Side-chain replacements in a nanobody against a Hymenobacter DUF4783 protein

The target is a DUF4783 domain-containing protein from Hymenobacter: MPYLPPRSATTYLGPGVGIMMLLAFAFSFQPAPKPTQAQVARRFLSEVLRADYPAAYQRLAPEGRTTLQPAAFEVAAQPLRHLGQQRGQSVELYKLGTWLAEGGGHEPWFYRFSFASDSARRPPPVLLEVTFRDTTTRQVLGFGIRNR

The starting binder is a nanobody: QVQLQESGGGLVQAGGSLRLSCAASGRTSGINATGWYRQAPGKEREFVATIYWVGVTDYADSVKGRFTISRDNAKNTVYLQMNSLKPEDTAVYYCAANWRDVDSDYQFFEVAKTYWGQGTQVTVSS

A model of the two together, with the target as the first chain:
């Protein structure tokens, strides 16, 4: 739905005023658009890169958080944090895909990012990967670093 | 490159237990999920269990409650604890990792390949 600012509010249903009031209510009741998996992945990586580990940790699948404690997550995230200190904190989506498992297993969905500082290098020397269970969830199942 | 080596298979009586191991070596930092598959003679390979980097696990319905997948990051090893074994669990068990060694710069969308171990035989006698 389009986001249009209201001009005025009224309780009656005149054509022009009613439309403005309905748009104001639509904005008030409409939840924010659900982020895409690519947006969630970028936010997760950005949070780790700036050491906002609590925010990044909350994006993990809840089932994983019962066994992966915040301190352990922070330790595991250090290599990514250190890369960001060297290469900057801005990342760009480079590739996405899935793993097709023979035998009908799960087909996770992944997103790979390069550092914006490497934009002139192709292929990128470092890729950051974030993984989801499928196309529907916004819960992070894993992340990793790929060096060339 | 990543190499996967399974171990722990063997012959066991129905109701017994086995623990399979999958040791990963090489460039293991790119592994984001490791799983087990099995193939009985004359049948297609079927999914058994997966553990994701974050620690979330998934199981095939046929093994839920009997099998447990776990990981030891210090040893780069994933385990499959198999309890209450049944004759229908007889199969070659394969470790598999979702890892891609090389990216193509010319493809935005990728279907990544799964890396497979050589397999370990599990035989459950009645």
């Amino acid at each position: 739905m389009p986001y249009l600012p209201p001009r005025s509010a009224t309780t009656y249903l005149g054509p022009g005023v009613g439309i403005m009031m309905l748009l104001a209510f639509a904005f008030s009741f409409q939840p924010a658009p659900k982020p895409t998996q690519a947006q969630v992945a970028r936010r997760f990586l950005s949070e780790v890169l700036r050491a906002d580990y609590p925010a990044a940790y909350q994006r993990l699948a809840p089932e994983g958080r019962t066994t992966l404690q915040p301190a352990a997550f922070e330790v595991a995230a250090q290599p990514l944090r250190h890369l960001g200190q060297q290469r900057g904190q801005s990342v760009e989506l480079y590739k996405l895909g899935t793993w097709l498992a023979e035998g009908g297993g799960h087909e996770p969905w992944f997103y790979r990012f390069s550092f914006a500082s490497d934009s002139a290098r192709r292929p990128p020397p470092v890729l950051l990967e974030v993984t989801f269970r499928d196309t529907t969830t916004r819960q992070v199942l894993g992340f990793g670093i790929r060096n060339r | 490159q990543v190499q996967l080596q399974e171990s722990g298979g063997g012959l066991v009586q129905a109701g017994g237990s086995l623990r399979l191991s999958c040791a990963a070596s090489g460039r293991t930092s790119g592994i984001n999920a490791t799983g087990w598959y099995r193939q009985a003679p004359g049948k297609e390979r079927e999914f058994v269990a997966t553990i994701y980097w974050v620690g979330v696990t998934d199981y095939a319905d046929s093994v839920k409650g009997r099998f447990t997948i776990s990981r030891d990051n210090a040893k780069n090893t994933v385990y499959l604890q198999m309890n209450s074994l049944k004759p229908e669990d007889t199969a070659v068990y394969y470790c598999a990792a979702n890892w891609r060694d090389v990216d193509s710069d010319y493809q935005f969308f990728e279907v990544a390949k799964t890396y497979w171990g050589q397999g370990t035989q599990v035989t459950v006698s009645s």

The site centers on the target's strands, with exposed backbone at L96 and T98, nonpolar surface around W99 and L141, and basic side chains including K95, R112 and R146. The nanobody's CDR3 pairs with that backbone through F108, E110 and A112, while CDR2 covers target L141. Numbering runs sequentially along each chain and follows no antibody scheme.

All structures and binding outcomes here are computed, with none tested by experiment. Each variant is compared with the parent, the best design so far, and its replacements carry forward only if it scores above that parent.

D105W, in CDR3, scores far below the starting design. The aspartate rests against target P123, whereas the tryptophan variant has no reliable binding pose. The indole may be too bulky here, though there are no contacts to confirm that.

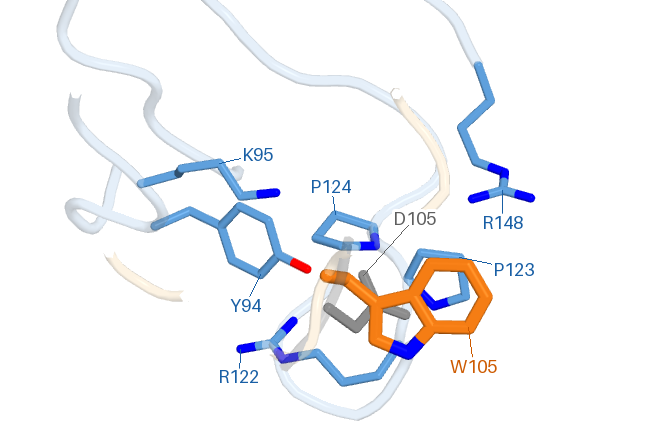
D105W near target Y94, K95, R122 and P123, with the old side chain gray, the new one orange and target residues blue. Dashes in these pictures mark polar contacts in a single prediction; only those that persist from model to model count as bonds in the text.

S29F, in CDR1, is predicted to be severely damaging. The serine only grazes target I145, and with phenylalanine the nanobody cannot be placed with confidence. So slight an original contact does not explain the loss.

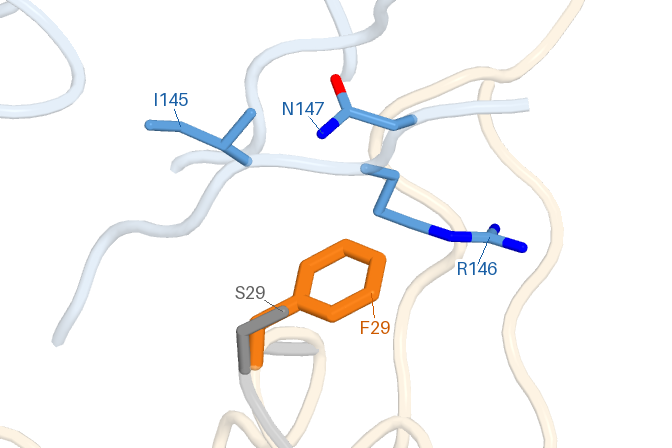
S29F laid onto the parent's pose, beside target I145, R146 and N147.

Y52W+R100Y+D105L improves predicted binding and becomes the parent. In CDR2, W52 extends the tyrosine's contact with target L141 to W99, P108, T131 and R133. In CDR3, R100 sits close to the like charge of target R112, whereas Y100 lies against target K95, F110 and R112, plausibly relieving repulsion. Binder L105 touches target R122 as well as P123. The pose also shifts, bringing the backbones of binder S29 and I31 into hydrogen bonds with target R146, so no single replacement can take the credit.

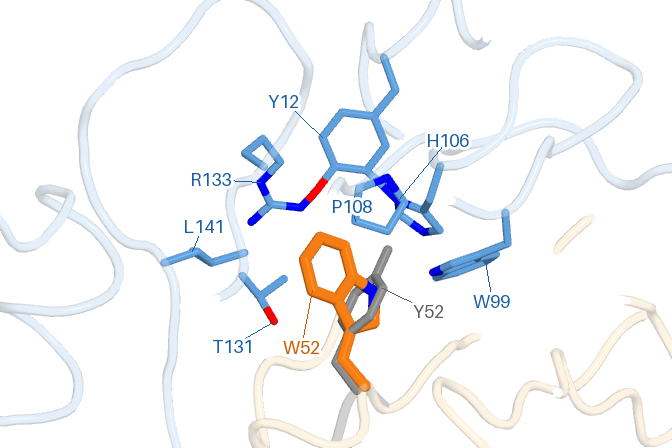
Y52W, with the old binder laid onto the new pose, among target W99, P108, T131, R133 and L141.

S29F+N32R+Y100W scores below this parent. Binder N32, in CDR1, hydrogen-bonds to target R112 and R146; arginine gains a salt bridge to target E129 but puts positive charge beside both, a likely cost. Binder W100 still contacts target F110 and R112. This time F29 keeps its backbone bond to target R146, so phenylalanine there does not always prevent docking.

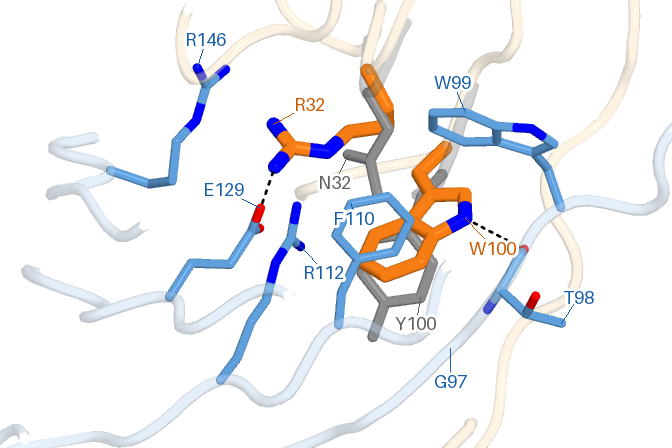
N32R and Y100W with target W99, F110, R112, E129 and R146.

With S104N+F109T+T114R, all in CDR3, predicted binding is sharply reduced. No dependable pose emerges. In the parent, S104 hydrogen-bonds to target K95, T114 has no steady partner, and F109 lies across target L96, G97, T98 and W109. Losing that ring is a reasonable suspect, but its effect is not isolated.

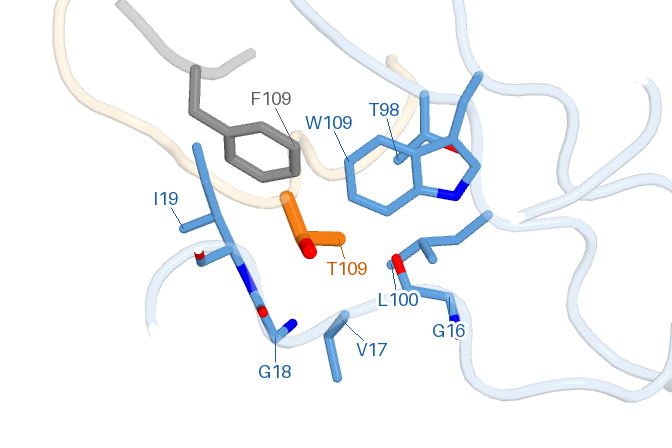
F109T laid onto the parent's pose, near target T98, L100 and W109.

V54F, in CDR2, scores far above the parent and is carried forward. Valine touches target G142 and F143, while phenylalanine spans T131, L141 and G142, and the neighboring binder W53 gains a hydrogen bond to target E129. The gain belongs to this one replacement, probably because a broad ring covers the surface beside a glycine better than a short branched side chain.

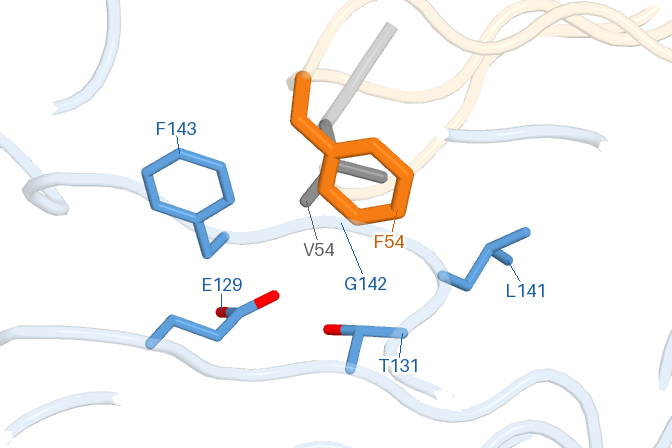
V54F beside target E129, T131, L141, G142 and F143.

V56L+Y100R+L105D is predicted to be damaging. In CDR2, L56 makes fuller contact with target E63 and L141 than valine does, but D105 gives up the leucine's packing on target R122 and P123. Binder R100 loses the tyrosine's hydrogen bond to target R112 and brings like charge near R112 and R146. That repulsion seems the likeliest cause, although the three effects are entangled.

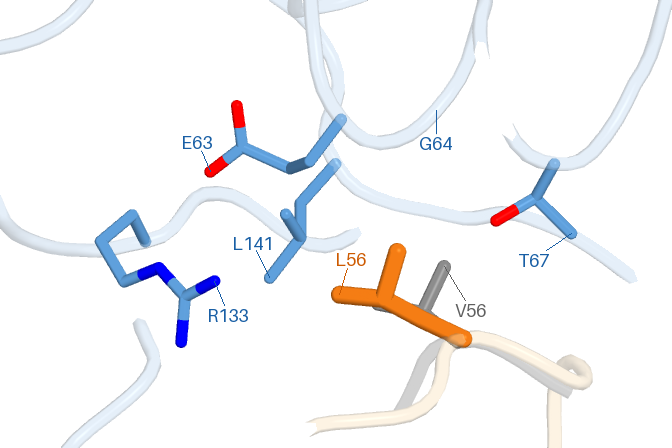
V56L among target E63, G64, T67, R133 and L141.

V102P, in CDR3, leaves predicted binding essentially unchanged, and the parent stays. Valine leans on target R148 and proline scarcely reaches it, suggesting that this packing contributes little.

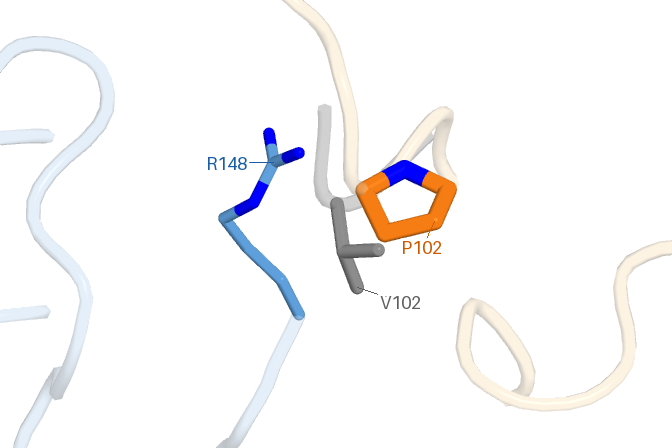
V102P next to target R148.

Q107K is predicted to be tolerated, without gain. Both residues hydrogen-bond to target K95 through the CDR3 backbone, which may explain why even a positive side chain makes little difference.

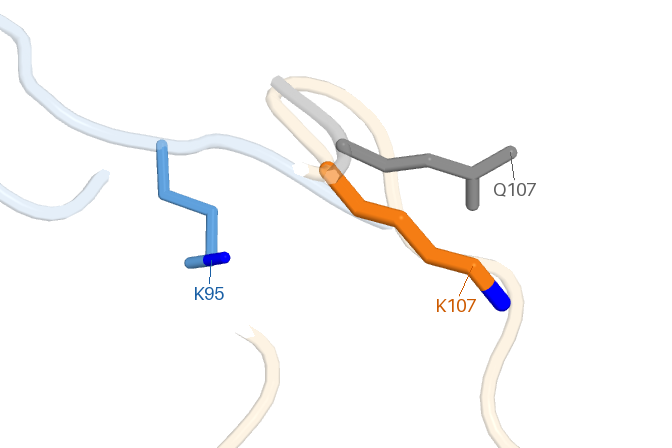
Q107K next to target K95.

F54N+S104T+L105I scores far below the parent. The complex no longer has a trustworthy pose. Asparagine removes the ring covering target T131, L141 and G142, while the other replacements add branching near the backbone at positions facing target K95, R122 and P123. Given the effect of V54F, the missing ring is the leading explanation, though an unproven one.

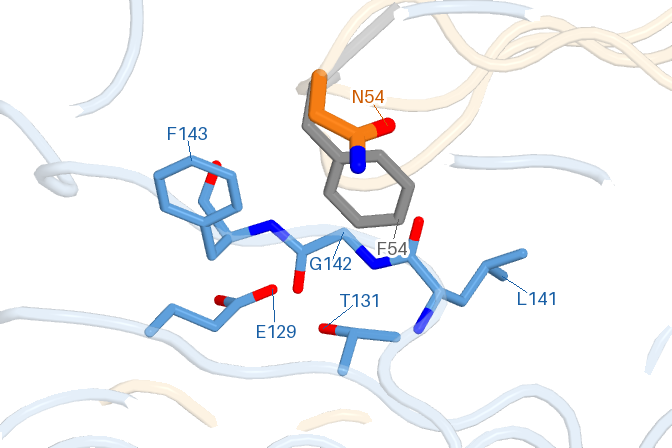
F54N laid onto the parent's pose, by target T131, L141 and G142.

S104R scores about level with the parent. Serine and arginine make the same backbone hydrogen bond to target K95, so the main chain appears to do the work here too.

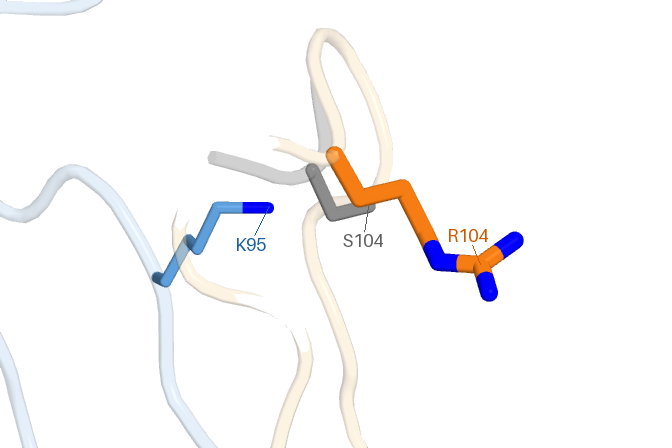
S104R beside target K95.

N32D+N98D+Y100F greatly reduces predicted binding. Binder D32 turns hydrogen bonds with target R112 and R146 into salt bridges, but also approaches the acidic target E129. In CDR3, D98 stays against target W99 and adds a hydrogen bond to it. Binder F100 lacks the tyrosine hydroxyl and loses the hydrogen bond to target R112, and binder D103 loses its salt bridge to target R148. Those losses, or the cost of partly burying new carboxylates, may outweigh the added bonds.

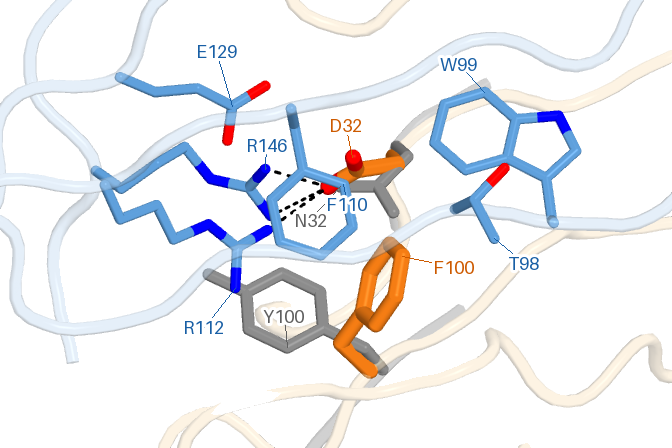
N32D and Y100F with target W99, F110, R112, E129 and R146.

Predicted binding is about unchanged by S104T alone. Threonine preserves the backbone bond to target K95, which points toward F54N, L105I or the combination as the trouble in the earlier triple variant.

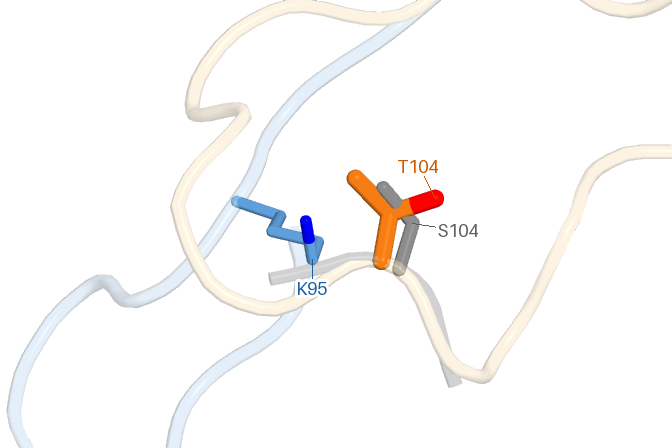
S104T beside target K95.

W52Y+L105D+Q107E is predicted to be advantageous, and all three replacements are kept. Binder Y52 holds on to target W99, P108 and L141, giving up only T131. Where leucine offered packing alone, D105 now forms a salt bridge with target R122 and a hydrogen bond to target Y94. Binder E107 retains the backbone bond to target K95, and its charge may suit the basic surroundings. Elsewhere, framework F47 gains contacts with target G103 and G105, and binder D58 bonds to target H106. Credit cannot be divided, and since L105D made neither of its new bonds alongside V56L+Y100R, its role seems to depend on context.

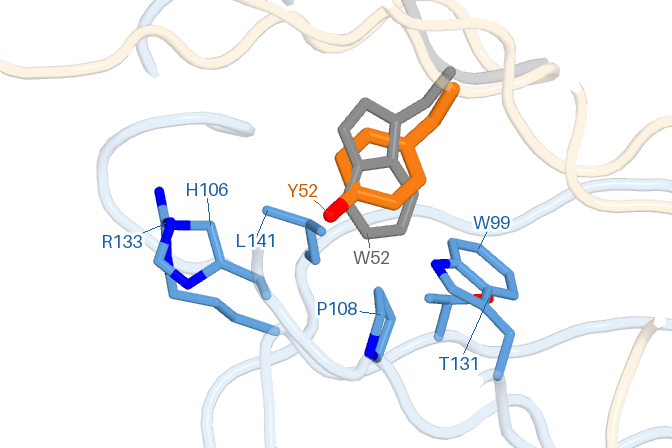
W52Y among target W99, H106, P108, T131 and L141.

N32D alone scores about the same as the new parent. Salt bridges again replace the hydrogen bonds to target R112 and R146, perhaps offset by repulsion from target E129. Although the parent differs, this suggests that the earlier large loss involved N98D or Y100F.

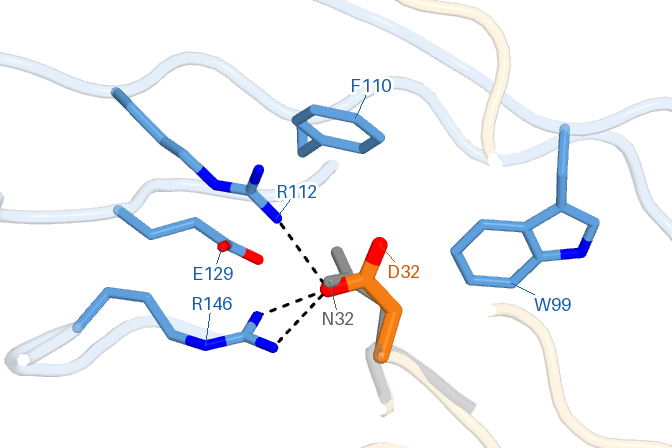
N32D near target W99, R112, E129 and R146.

D58T, in CDR2, is predicted to be tolerated but brings no advantage. The aspartate's hydrogen bond to target H106 and salt bridge to target R133 disappear, and threonine merely brushes target E63. Those polar contacts apparently add little overall.

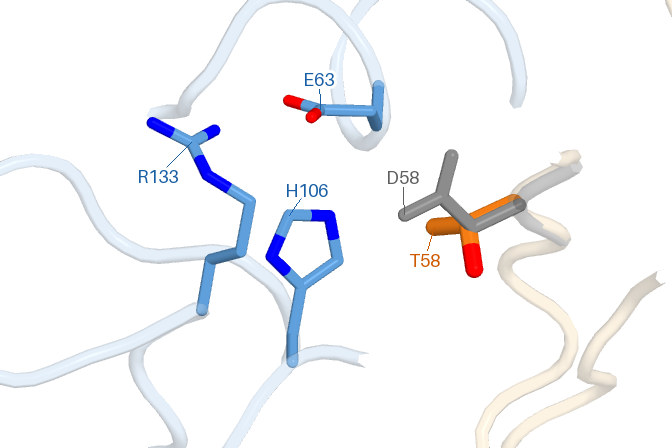
D58T near target E63, H106 and R133.

F54I+D58Q+F109Y is predicted to be strongly damaging. Binder I54 touches target G142, F143 and G144, abandoning the ring's contacts with T131 and L141. Binder Q58 trades polar bonds for packing on target E63 and L141, and Y109 loses contact with target T98. Framework R45 and F47 also lose contacts with the target's E102 to G105 loop. The result fits a preference for phenylalanine at binder position 54, without isolating it.

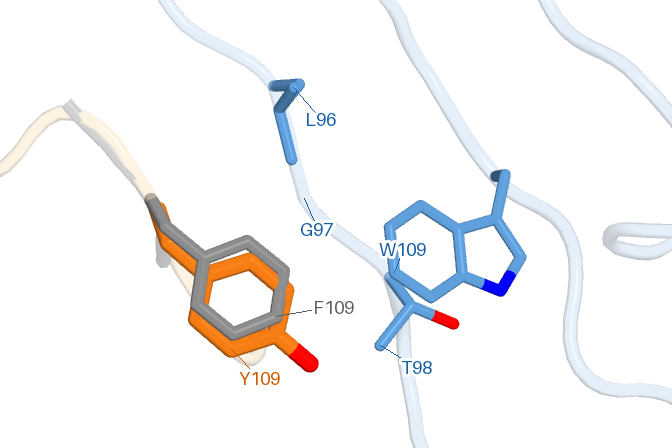
F109Y against target L96, G97, T98 and W109.

The best design is therefore the parent produced by W52Y+L105D+Q107E. It scores far above the start and has a confidently predicted interface. With positions 52 and 105 back at their original residues, its net change is V54F+R100Y+Q107E.

Its sequence is: QVQLQESGGGLVQAGGSLRLSCAASGRTSGINATGWYRQAPGKEREFVATIYWFGVTDYADSVKGRFTISRDNAKNTVYLQMNSLKPEDTAVYYCAANWYDVDSDYEFFEVAKTYWGQGTQVTVSS

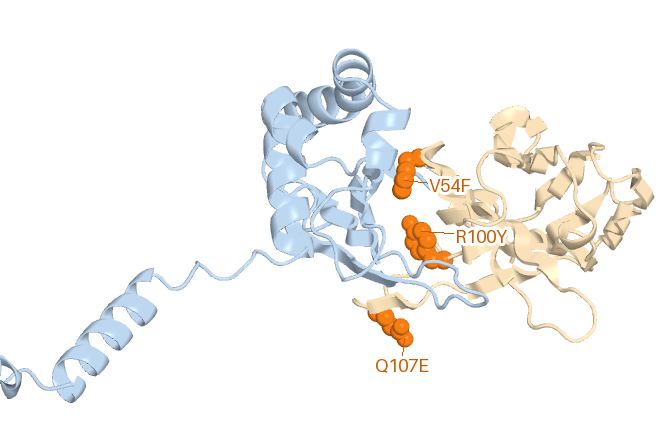
The whole final complex, with the target pale blue, the binder pale orange and side chains that differ from the start as orange spheres.

Against this target, the predictions favor a binder that keeps the backbone of F108, E110 and A112 paired with target L96 and T98, with F109 packed alongside. The clearest side-chain preference is phenylalanine at binder position 54, covering target T131, L141 and G142, next to aromatic residues at 52 and 53. Near target R112 and R146, the better designs carry tyrosine at binder position 100, and asparagine or aspartate serves at 32. Acidic residues at binder 105 and 107 are compatible with the basic surface, though their separate benefit is unproven, and positions 58, 102, 104 and 107 accept the single replacements tried.

The predictions disfavor tryptophan at binder position 105 and, at least in the starting design, phenylalanine at 29. On the weaker evidence of combined replacements, they also argue against arginine at 32 or 100, removing the ring at 54 or 109, and combining N98D with Y100F.